# A nanobody against a Mesorhizobium DUF4279 protein

The target was a DUF4279 domain-containing protein from an unclassified Mesorhizobium, possibly a single domain of it: MISLSIVDFDADPEGVTAILSLEPTRIVRKGDPMRNGSPRKKNGWSLDGPRQRLRSGAEHENAVNYLIEQMRGREEAFARLRQEVRPKQITIYGGFYQPYHGQCGIWLEPSAMRVLADCGVGWSLDLFVEDEAHQHGNEV

The starting binder was a nanobody: QVQLQESGGGLVQPGGSLRLSCAASGTSSLFDNTGWYRQAPGKERELVASIFLFDEEFYAESVEGRFTISRDNVKNTLYLQMNSLKPEDTAMYYCRDNVDNSWGQGTQVTVSS

Co-folded model of the target and the binder:
């Protein structure tokens, strides 16, 4: 899965929605229990891409480009978000499982990269390489 | 900047278990996007497991079903429970906070008879 994530802030998450004019797919609130029961210390706001396991560079590219298109034209809104909400980070974050024998690449057009830069949003990629020993057990 | 310290490595027999810990200081947000990496001798550092904002867990296929990532915001600690250890799990293990882009110094895991 890949998401536009706004993390570690104290303001109400609805304030993020109002500033960006973007509806989140998920919110975490300060005090909410984590899986192990410990409380979250800060709020979080997320706009999610595809929820299923991404299995190719092309699927990752499509998910990243979808999220970037939600950001296009909102550069001033993101600047306001950084000034008023002051989240610790704003990131497109996610990964995919690279096939053991497959070649894959990831391409972002310069205009898409400009949207990331102008919004002040980072891109983080987790790449999991399929193990040779498990190749027979992993089907798309 | 967050400071990370791994612990819990050691020598264990095949089929054994270890629990790695990564203690963090200097941040309240270590655990929104973080993971464990490993580097075996002569190999590239590889991502082993990661955990996202909503506790979604992702694993390298070589460890899926055997390893479990978890976190504790009260203790400000990230964990990796490693079960059914194999000789190929022998590596230096590192934690990383992707929000602060910080690395720990590593803890050695050695699986041999």
């Amino acid at each position: 899965m890949i998401s536009l994530s706004i993390v570690d802030f104290d303001a109400d998450p609805e304030g993020v929605t109002a500033i960006l004019s973007l509806e989140p797919t998920r919110i975490v609130r300060k005090g909410d229990p984590m899986r192990n029961g410990s409380p979250r210390k800060k709020n979080g706001w997320s706009l999610d891409g595809p929820r299923q396991r991404l299995r190719s560079g092309a699927e990752h590219e499509n998910a990243v480009n979808y999220l970037i298109e939600q950001m296009r034209g909102r550069e001033e809104a993101f600047a306001r978000l950084r000034q008023e909400v002051r989240p610790k980070q704003i990131t497109i974050y996610g990964g995919f499982y690279q096939p053991y024998h497959g070649q894959c690449g990831i391409w972002l057009e310069p205009s898409a990269m400009r949207v990331l830069a102008d919004c002040g949003v980072g891109w983080s990629l987790d790449l999991f390489v399929e193990d040779e020993a498990h190749q027979h057990g992993n089907e798309v | 900047q967050v400071q990370l310290q791994e612990s819990g490595g050691g020598l264990v027999q095949p089929g054994g278990s270890l629990r790695l810990s990564c203690a963090a200081s200097g941040t309240s947000s270590l655990f929104d996007n973080t993971g464990w990496y490993r580097q075996a001798p002569g190999k590239e550092r590889e991502l082993v497991a990661s955990i996202f904002l909503f506790d979604e867990e992702f694993y390298a296929e070589s460890v899926e079903g055997r390893f479990t990532i978890s976190r504790d915001n009260v203790k400000n600690t990230l964990y990796l429970q490693m079960n059914s250890l194999k000789p190929e799990d022998t590596a230096m293990y590192y934690c990383r906070d992707n929000v602060d882009n910080s690395w720990g110094q590593g803890t050695q895991v050695t699986v041999s008879s």

Residues are numbered sequentially along each chain, without an antibody numbering scheme. Every structure and outcome here was predicted by computation rather than measured.

The site was built largely from target strands, with Val7, Val28, Tyr93 and Phe128 offering nonpolar surface and Arg26, Arg35, Arg40, Arg53 and Arg55 supplying positive charge. The nanobody engaged it mainly through CDR2 and nearby framework. Each variant was compared with the incumbent, the best design so far. Substituted residues belong to the binder, and the partners they touch to the target.

## Asn33 to Asp, Leu53 to Ser

Asn33 in CDR1 lay against Tyr93. Leu53 in CDR2 touched Val7, Val28 and Gly44, its backbone hydrogen-bonding to Arg40. The variant ranked far worse and could not be placed with confidence. Either a charge beside Tyr93 or the loss of nonpolar bulk could have been responsible.

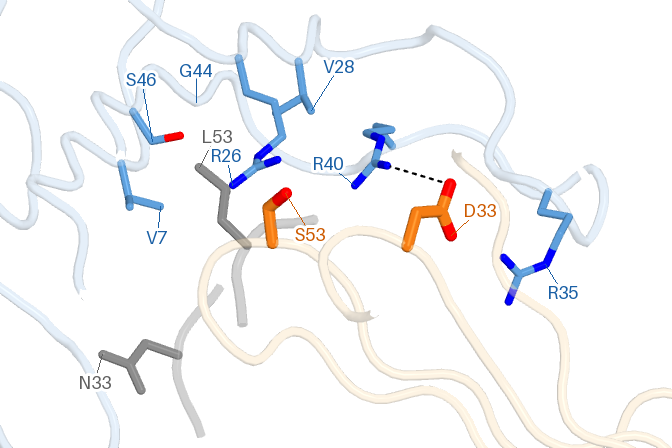
Leu53 to Ser and Asn33 to Asp, with target Val7, Val28 and Arg40 (old side chains gray, new orange, target residues blue). Each close-up shows one of several predicted models, with close polar atoms joined by dashes; the discussion ignores those that don't recur across predictions.

## Ser28 to Gly, Leu53 to Asp

Ser28 in CDR1 only grazed Lys41, while Leu53 rested on the two valines. The ranking was essentially unchanged. Asp53 kept the Val7 contact and hydrogen-bonded to Ser5, suggesting that a polar group could be tolerated here if it found a partner.

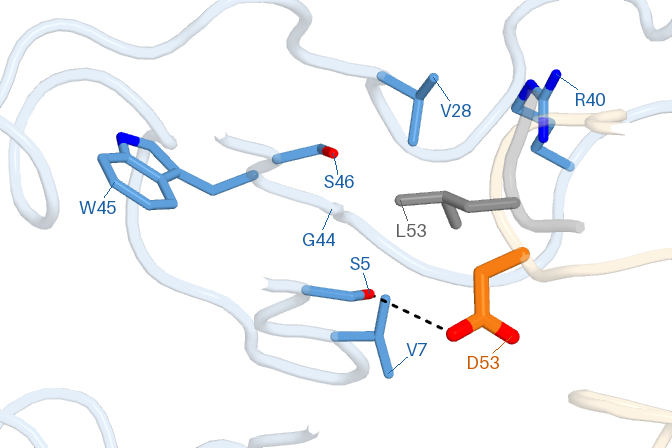
Leu53 to Asp, with target Ser5, Val7 and Arg40.

## Phe52 to Gly, Leu53 to Pro

Phe52 in CDR2 leaned on Tyr93, next to Leu53 on the valines. This pair outperformed the starting design in silico and became the incumbent. Gly52 scarcely reached Tyr93, but Pro53 contacted both it and Val7, and binder Asp32 gained a salt bridge to Lys42. Glycine's backbone freedom and proline's rigidity may together have suited the turn.

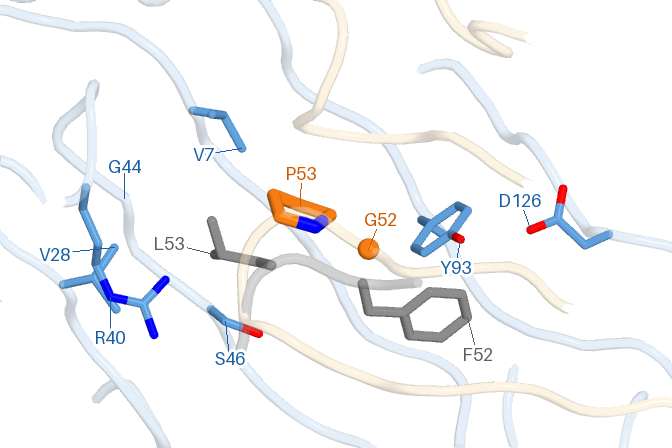
Leu53 to Pro and Phe52 to Gly, with target Val7, Arg40 and Tyr93.

## Gly52 to Tyr, Phe54 to Pro

Gly52 brushed Tyr93. Phe54 in CDR2 covered Ser5, Arg26, Val28 and Gly44 through Ser46, with a backbone hydrogen bond to Arg26. The variant underperformed badly in silico, yielding no reliable pose. Proline cannot donate a backbone hydrogen bond, and tyrosine may have crowded the turn.

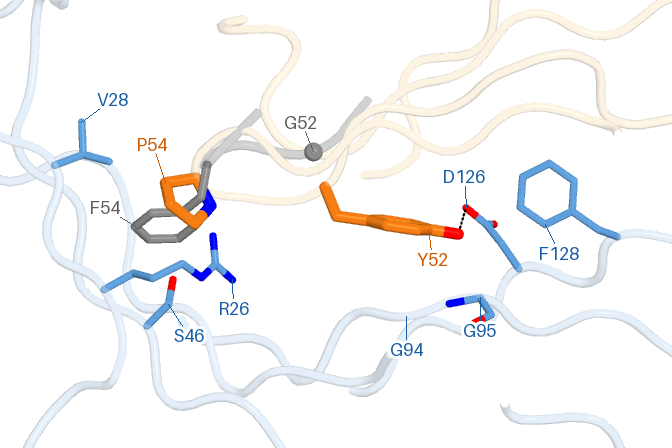
Phe54 to Pro and Gly52 to Tyr, with target Arg26, Val28 and Ser46.

## Gly52 to Leu, Tyr59 to Ser

Gly52 made little contact, and Tyr59 in CDR2 bonded to Tyr97 through its backbone. The result ranked far worse, with the binding mode uncertain. Serine could in principle retain a backbone bond, which cast some suspicion on the added bulk at 52.

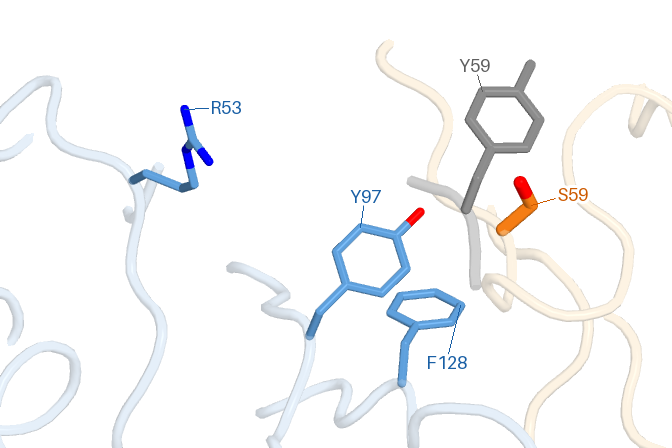
Tyr59 to Ser, with target Arg53, Tyr97 and Phe128.

## Asp55 to Leu, Phe58 to Ile

In CDR2, Asp55 formed a salt bridge with Arg40, and Phe58 spanned Tyr93, Gly94, Gly95 and Phe128. A steep fall in rank followed. Ile58 kept the same partners, while Leu55 lay against Met34 and Arg40 without pairing the charge. The missing salt bridge probably contributed.

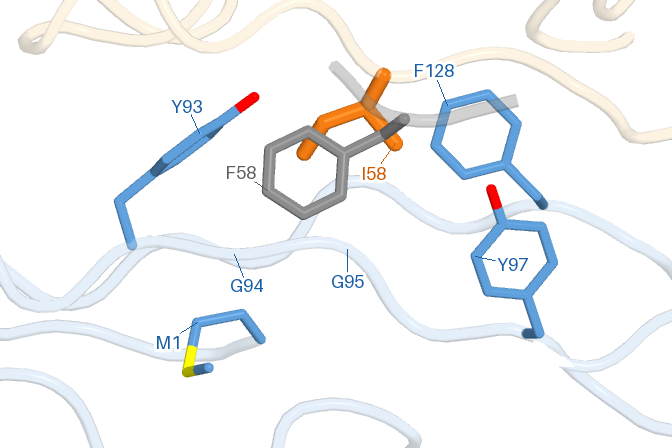
Phe58 to Ile, with target Tyr93, Gly94, Gly95 and Phe128.

## Asp32 to Pro, Phe54 to Arg

Asp32 in CDR1 paired with Lys42, and Phe54 covered the patch around Val28. The variant ranked worse. Pro32 touched Gln89 instead. Arg54 hydrogen-bonded to Ser5 and Ser46 but sat close to Arg26, whose salt bridge with binder Glu56 disappeared. Repulsion and lost charge pairs likely outweighed the new bonds.

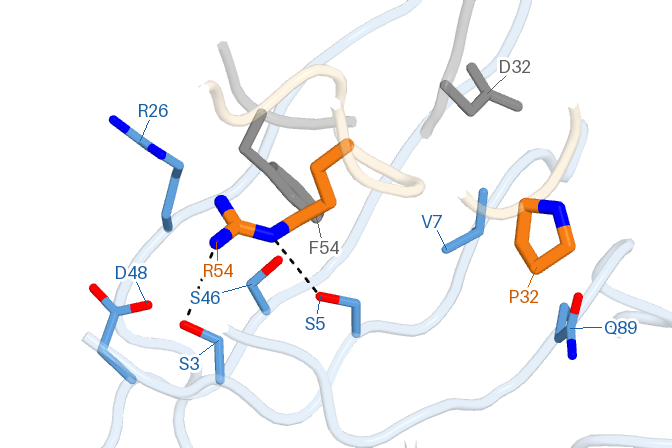
Phe54 to Arg and Asp32 to Pro, with target Ser5, Arg26, Ser46 and Gln89.

## Gly52 to Leu, Glu57 to Asp

Gly52 sat at the edge of Tyr93, and Glu57 in CDR2 paired with Arg35. This variant underperformed by a wide margin in silico and had no dependable pose. The shorter acid may have missed Arg35, but repeated losses with bulk at 52 suggested that the turn needed glycine once Pro53 was present.

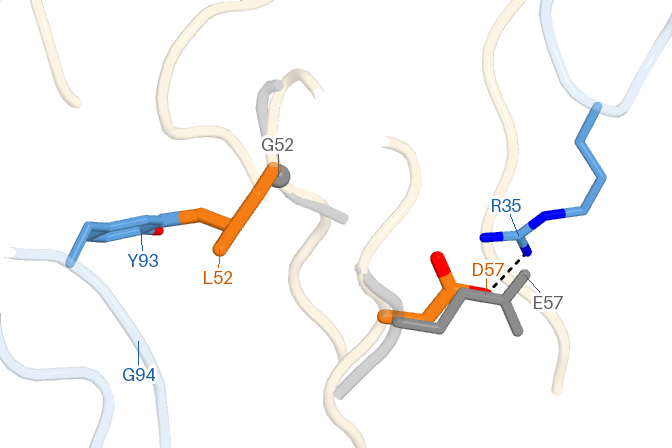
Gly52 to Leu and Glu57 to Asp, with target Arg35, Tyr93 and Gly94.

## Pro53 to Leu, Phe54 to Tyr

Pro53 bridged Val7 and Tyr93, beside Phe54 on the Val28 patch. Their replacements ranked far worse. Tyr54 hydrogen-bonded to the target backbone at Trp45 and Ser46, but both Leu53 and binder Phe58 lacked contact with Tyr93. Loosened packing around that ring may have been the cost.

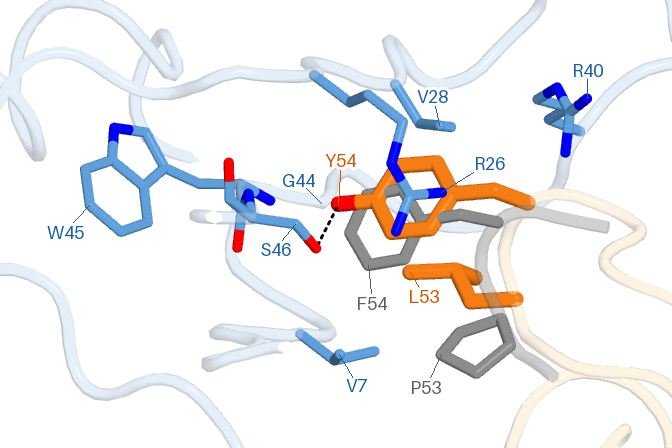
Phe54 to Tyr and Pro53 to Leu, with target Val7, Arg26, Trp45 and Ser46.

## Phe54 to Leu, Glu56 to Pro

Phe54 made its broad contact, and Glu56 in CDR2 formed a salt bridge with Arg26. The variant ranked level with the incumbent. Leu54 settled on Val7 and Gly44, keeping the backbone bond to Arg26, and Pro56 met Tyr93. Neither the aromatic ring nor that salt bridge appeared essential.

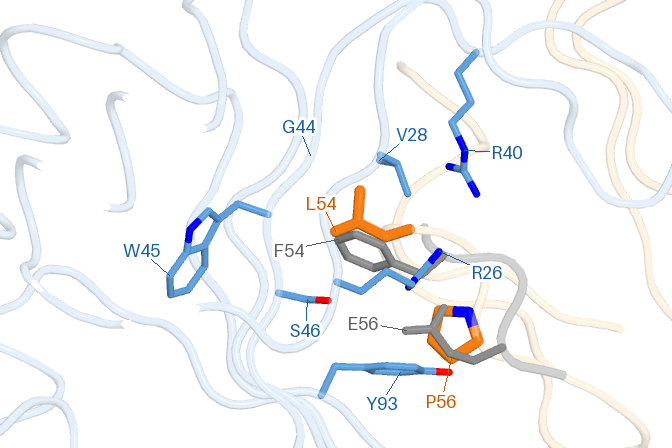
Phe54 to Leu and Glu56 to Pro, with target Arg26, Gly44 and Tyr93.

## Phe54 to Ile, Phe58 to Gln

Phe54 covered the Val28 patch, and Phe58 stretched from Tyr93 to Phe128. Again the ranking hardly moved. Ile54 reached both valines, while Gln58 touched Phe128 and hydrogen-bonded to Tyr93 and the Gly95 backbone. Polar bonds seemed able to replace some aromatic packing.

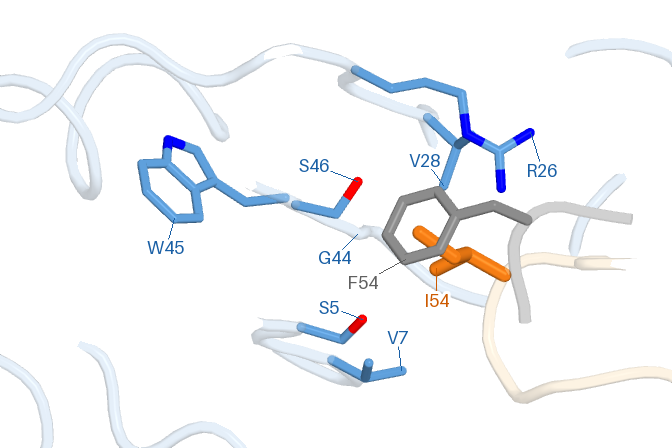
Phe54 to Ile, with target Val7, Arg26, Val28 and Gly44.

## Phe58 to Ile, Tyr59 to Asp

Phe58 lay across Gly94 and Gly95, and the Tyr59 backbone bonded to Tyr97. The pair underperformed the incumbent in silico. Ile58 lost the glycine contacts. Asp59 gained a salt bridge to Arg53, but binder Glu64 lost its own, so the new acid may merely have displaced another.

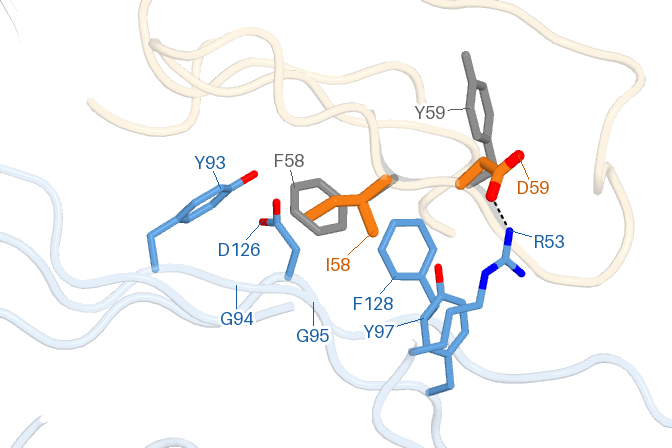
Phe58 to Ile and Tyr59 to Asp, with target Arg53, Tyr93 and Phe128.

## Tyr59 to Phe, Val99 to Ala

Tyr59 bonded to Tyr97, whereas Val99 in CDR3 had no consistent partner. The variant ranked about the same and was set aside. Phe59 kept the backbone bond and Ala99 stayed unengaged, so neither the hydroxyl nor the valine seemed important.

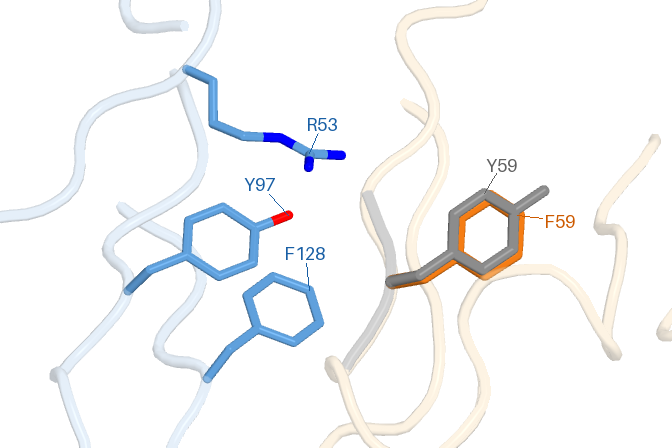
Tyr59 to Phe, with target Arg53, Tyr97 and Phe128.

## Ser50 to Thr, Phe58 to Asn

Ser50 in CDR2 hydrogen-bonded to Asp126, and Phe58 touched Tyr93 through Gly95, as well as Phe128. The variant ranked better and became the incumbent. Thr50 rested against Asp126 without the bond, Asn58 retained only Phe128, and binder Asp32 lost its salt bridge to Lys42. These contacts did not explain the gain.

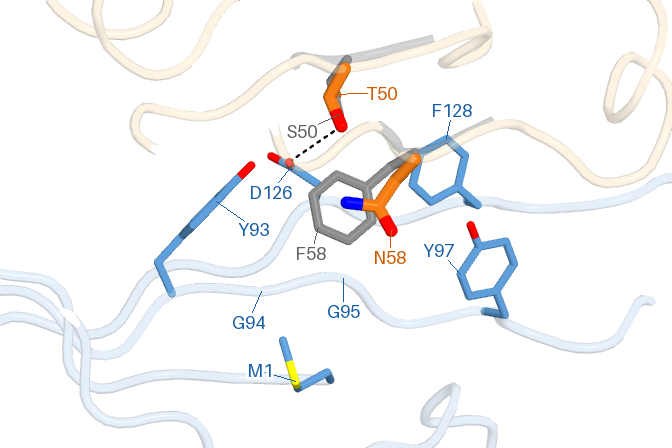
Phe58 to Asn and Ser50 to Thr, with target Tyr93, Asp126 and Phe128.

## Pro53 to Lys, Glu57 to Arg

Pro53 now touched Val7, and Glu57 still paired with Arg35. The substitutions ranked far worse, leaving no trustworthy pose. Two added positive charges, one replacing an arginine's partner, were probably repelled by this basic surface.

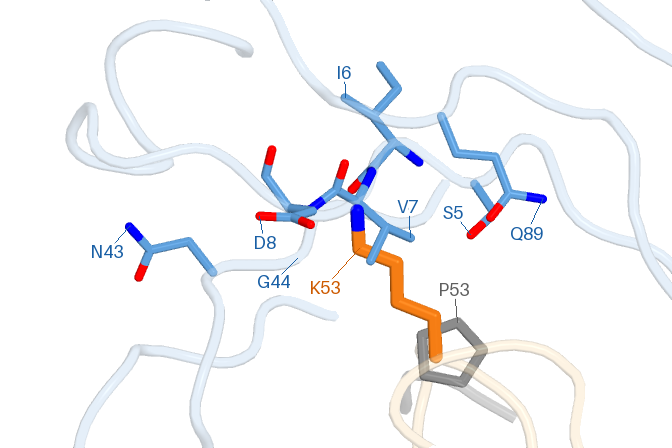
Pro53 to Lys, laid onto the earlier design's pose, with target Ser5, Val7 and Gly44.

## Thr50 to Ser, Phe54 to Leu

Thr50 rested on Asp126, and Phe54 covered Val7, Arg26, Val28 and Gly44 through Ser46. This variant outperformed the incumbent in silico and replaced it. Ser50 regained the hydrogen bond to Asp126, while Leu54 touched Val7 and Gly44 and bonded to Arg26 through its backbone. Binder Asp32 paired with Lys42 again, and binder Asn33 and Pro53 engaged Tyr93. The loops may have seated better, though neither substitution could be credited alone.

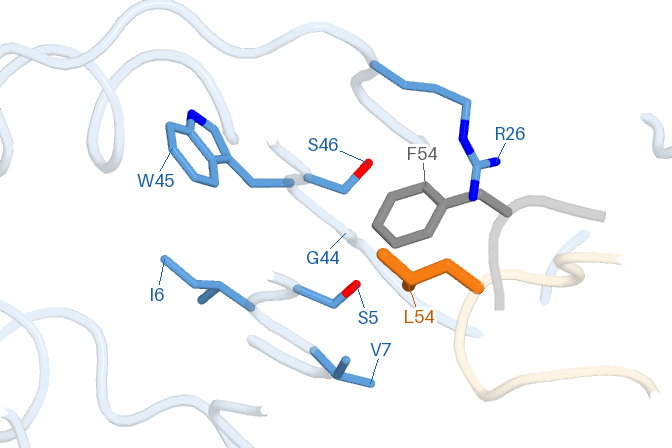
Phe54 to Leu, with target Val7, Arg26 and Gly44.

## The resulting design

That last variant was the best overall: QVQLQESGGGLVQPGGSLRLSCAASGTSSLFDNTGWYRQAPGKERELVASIGPLDEENYAESVEGRFTISRDNVKNTLYLQMNSLKPEDTAMYYCRDNVDNSWGQGTQVTVSS

It carried Phe52 to Gly, Leu53 to Pro, Phe54 to Leu and Phe58 to Asn, with Ser50 restored. It ranked far better than the start and had a confidently predicted interface.

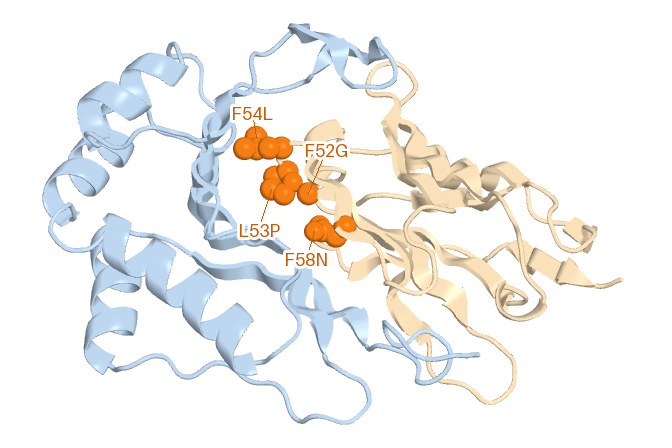
The whole final complex, target pale blue and binder pale orange, with side chains that differ from the start as orange spheres.

## What the target wanted

The predictions favored a compact CDR2 turn, with Gly52 and Pro53 by the target's Val7 and Tyr93 and a medium-sized hydrophobic side chain at 54. An amide suited binder position 58, where asparagine ultimately hydrogen-bonded to Tyr93 and touched Phe128. Binder Ser50 supplied a small hydroxyl for Asp126, and position 59 a backbone bond to Tyr97.

Around this core, the models favored binder acids facing target bases: Asp32 with Lys42, Asp55 with Arg40, Glu57 with Arg35, Glu61 with Arg53 and Arg55, and Glu64 with Arg53. The pairing of Glu56 with Arg26 appeared more dispensable.

They disfavored bulk at 52 beside Pro53, positive charge in CDR2, proline or tyrosine at 54, isoleucine at 58, and removing or shortening the acids at 55 and 57. Because substitutions always came in pairs, each of these preferences remained an inference.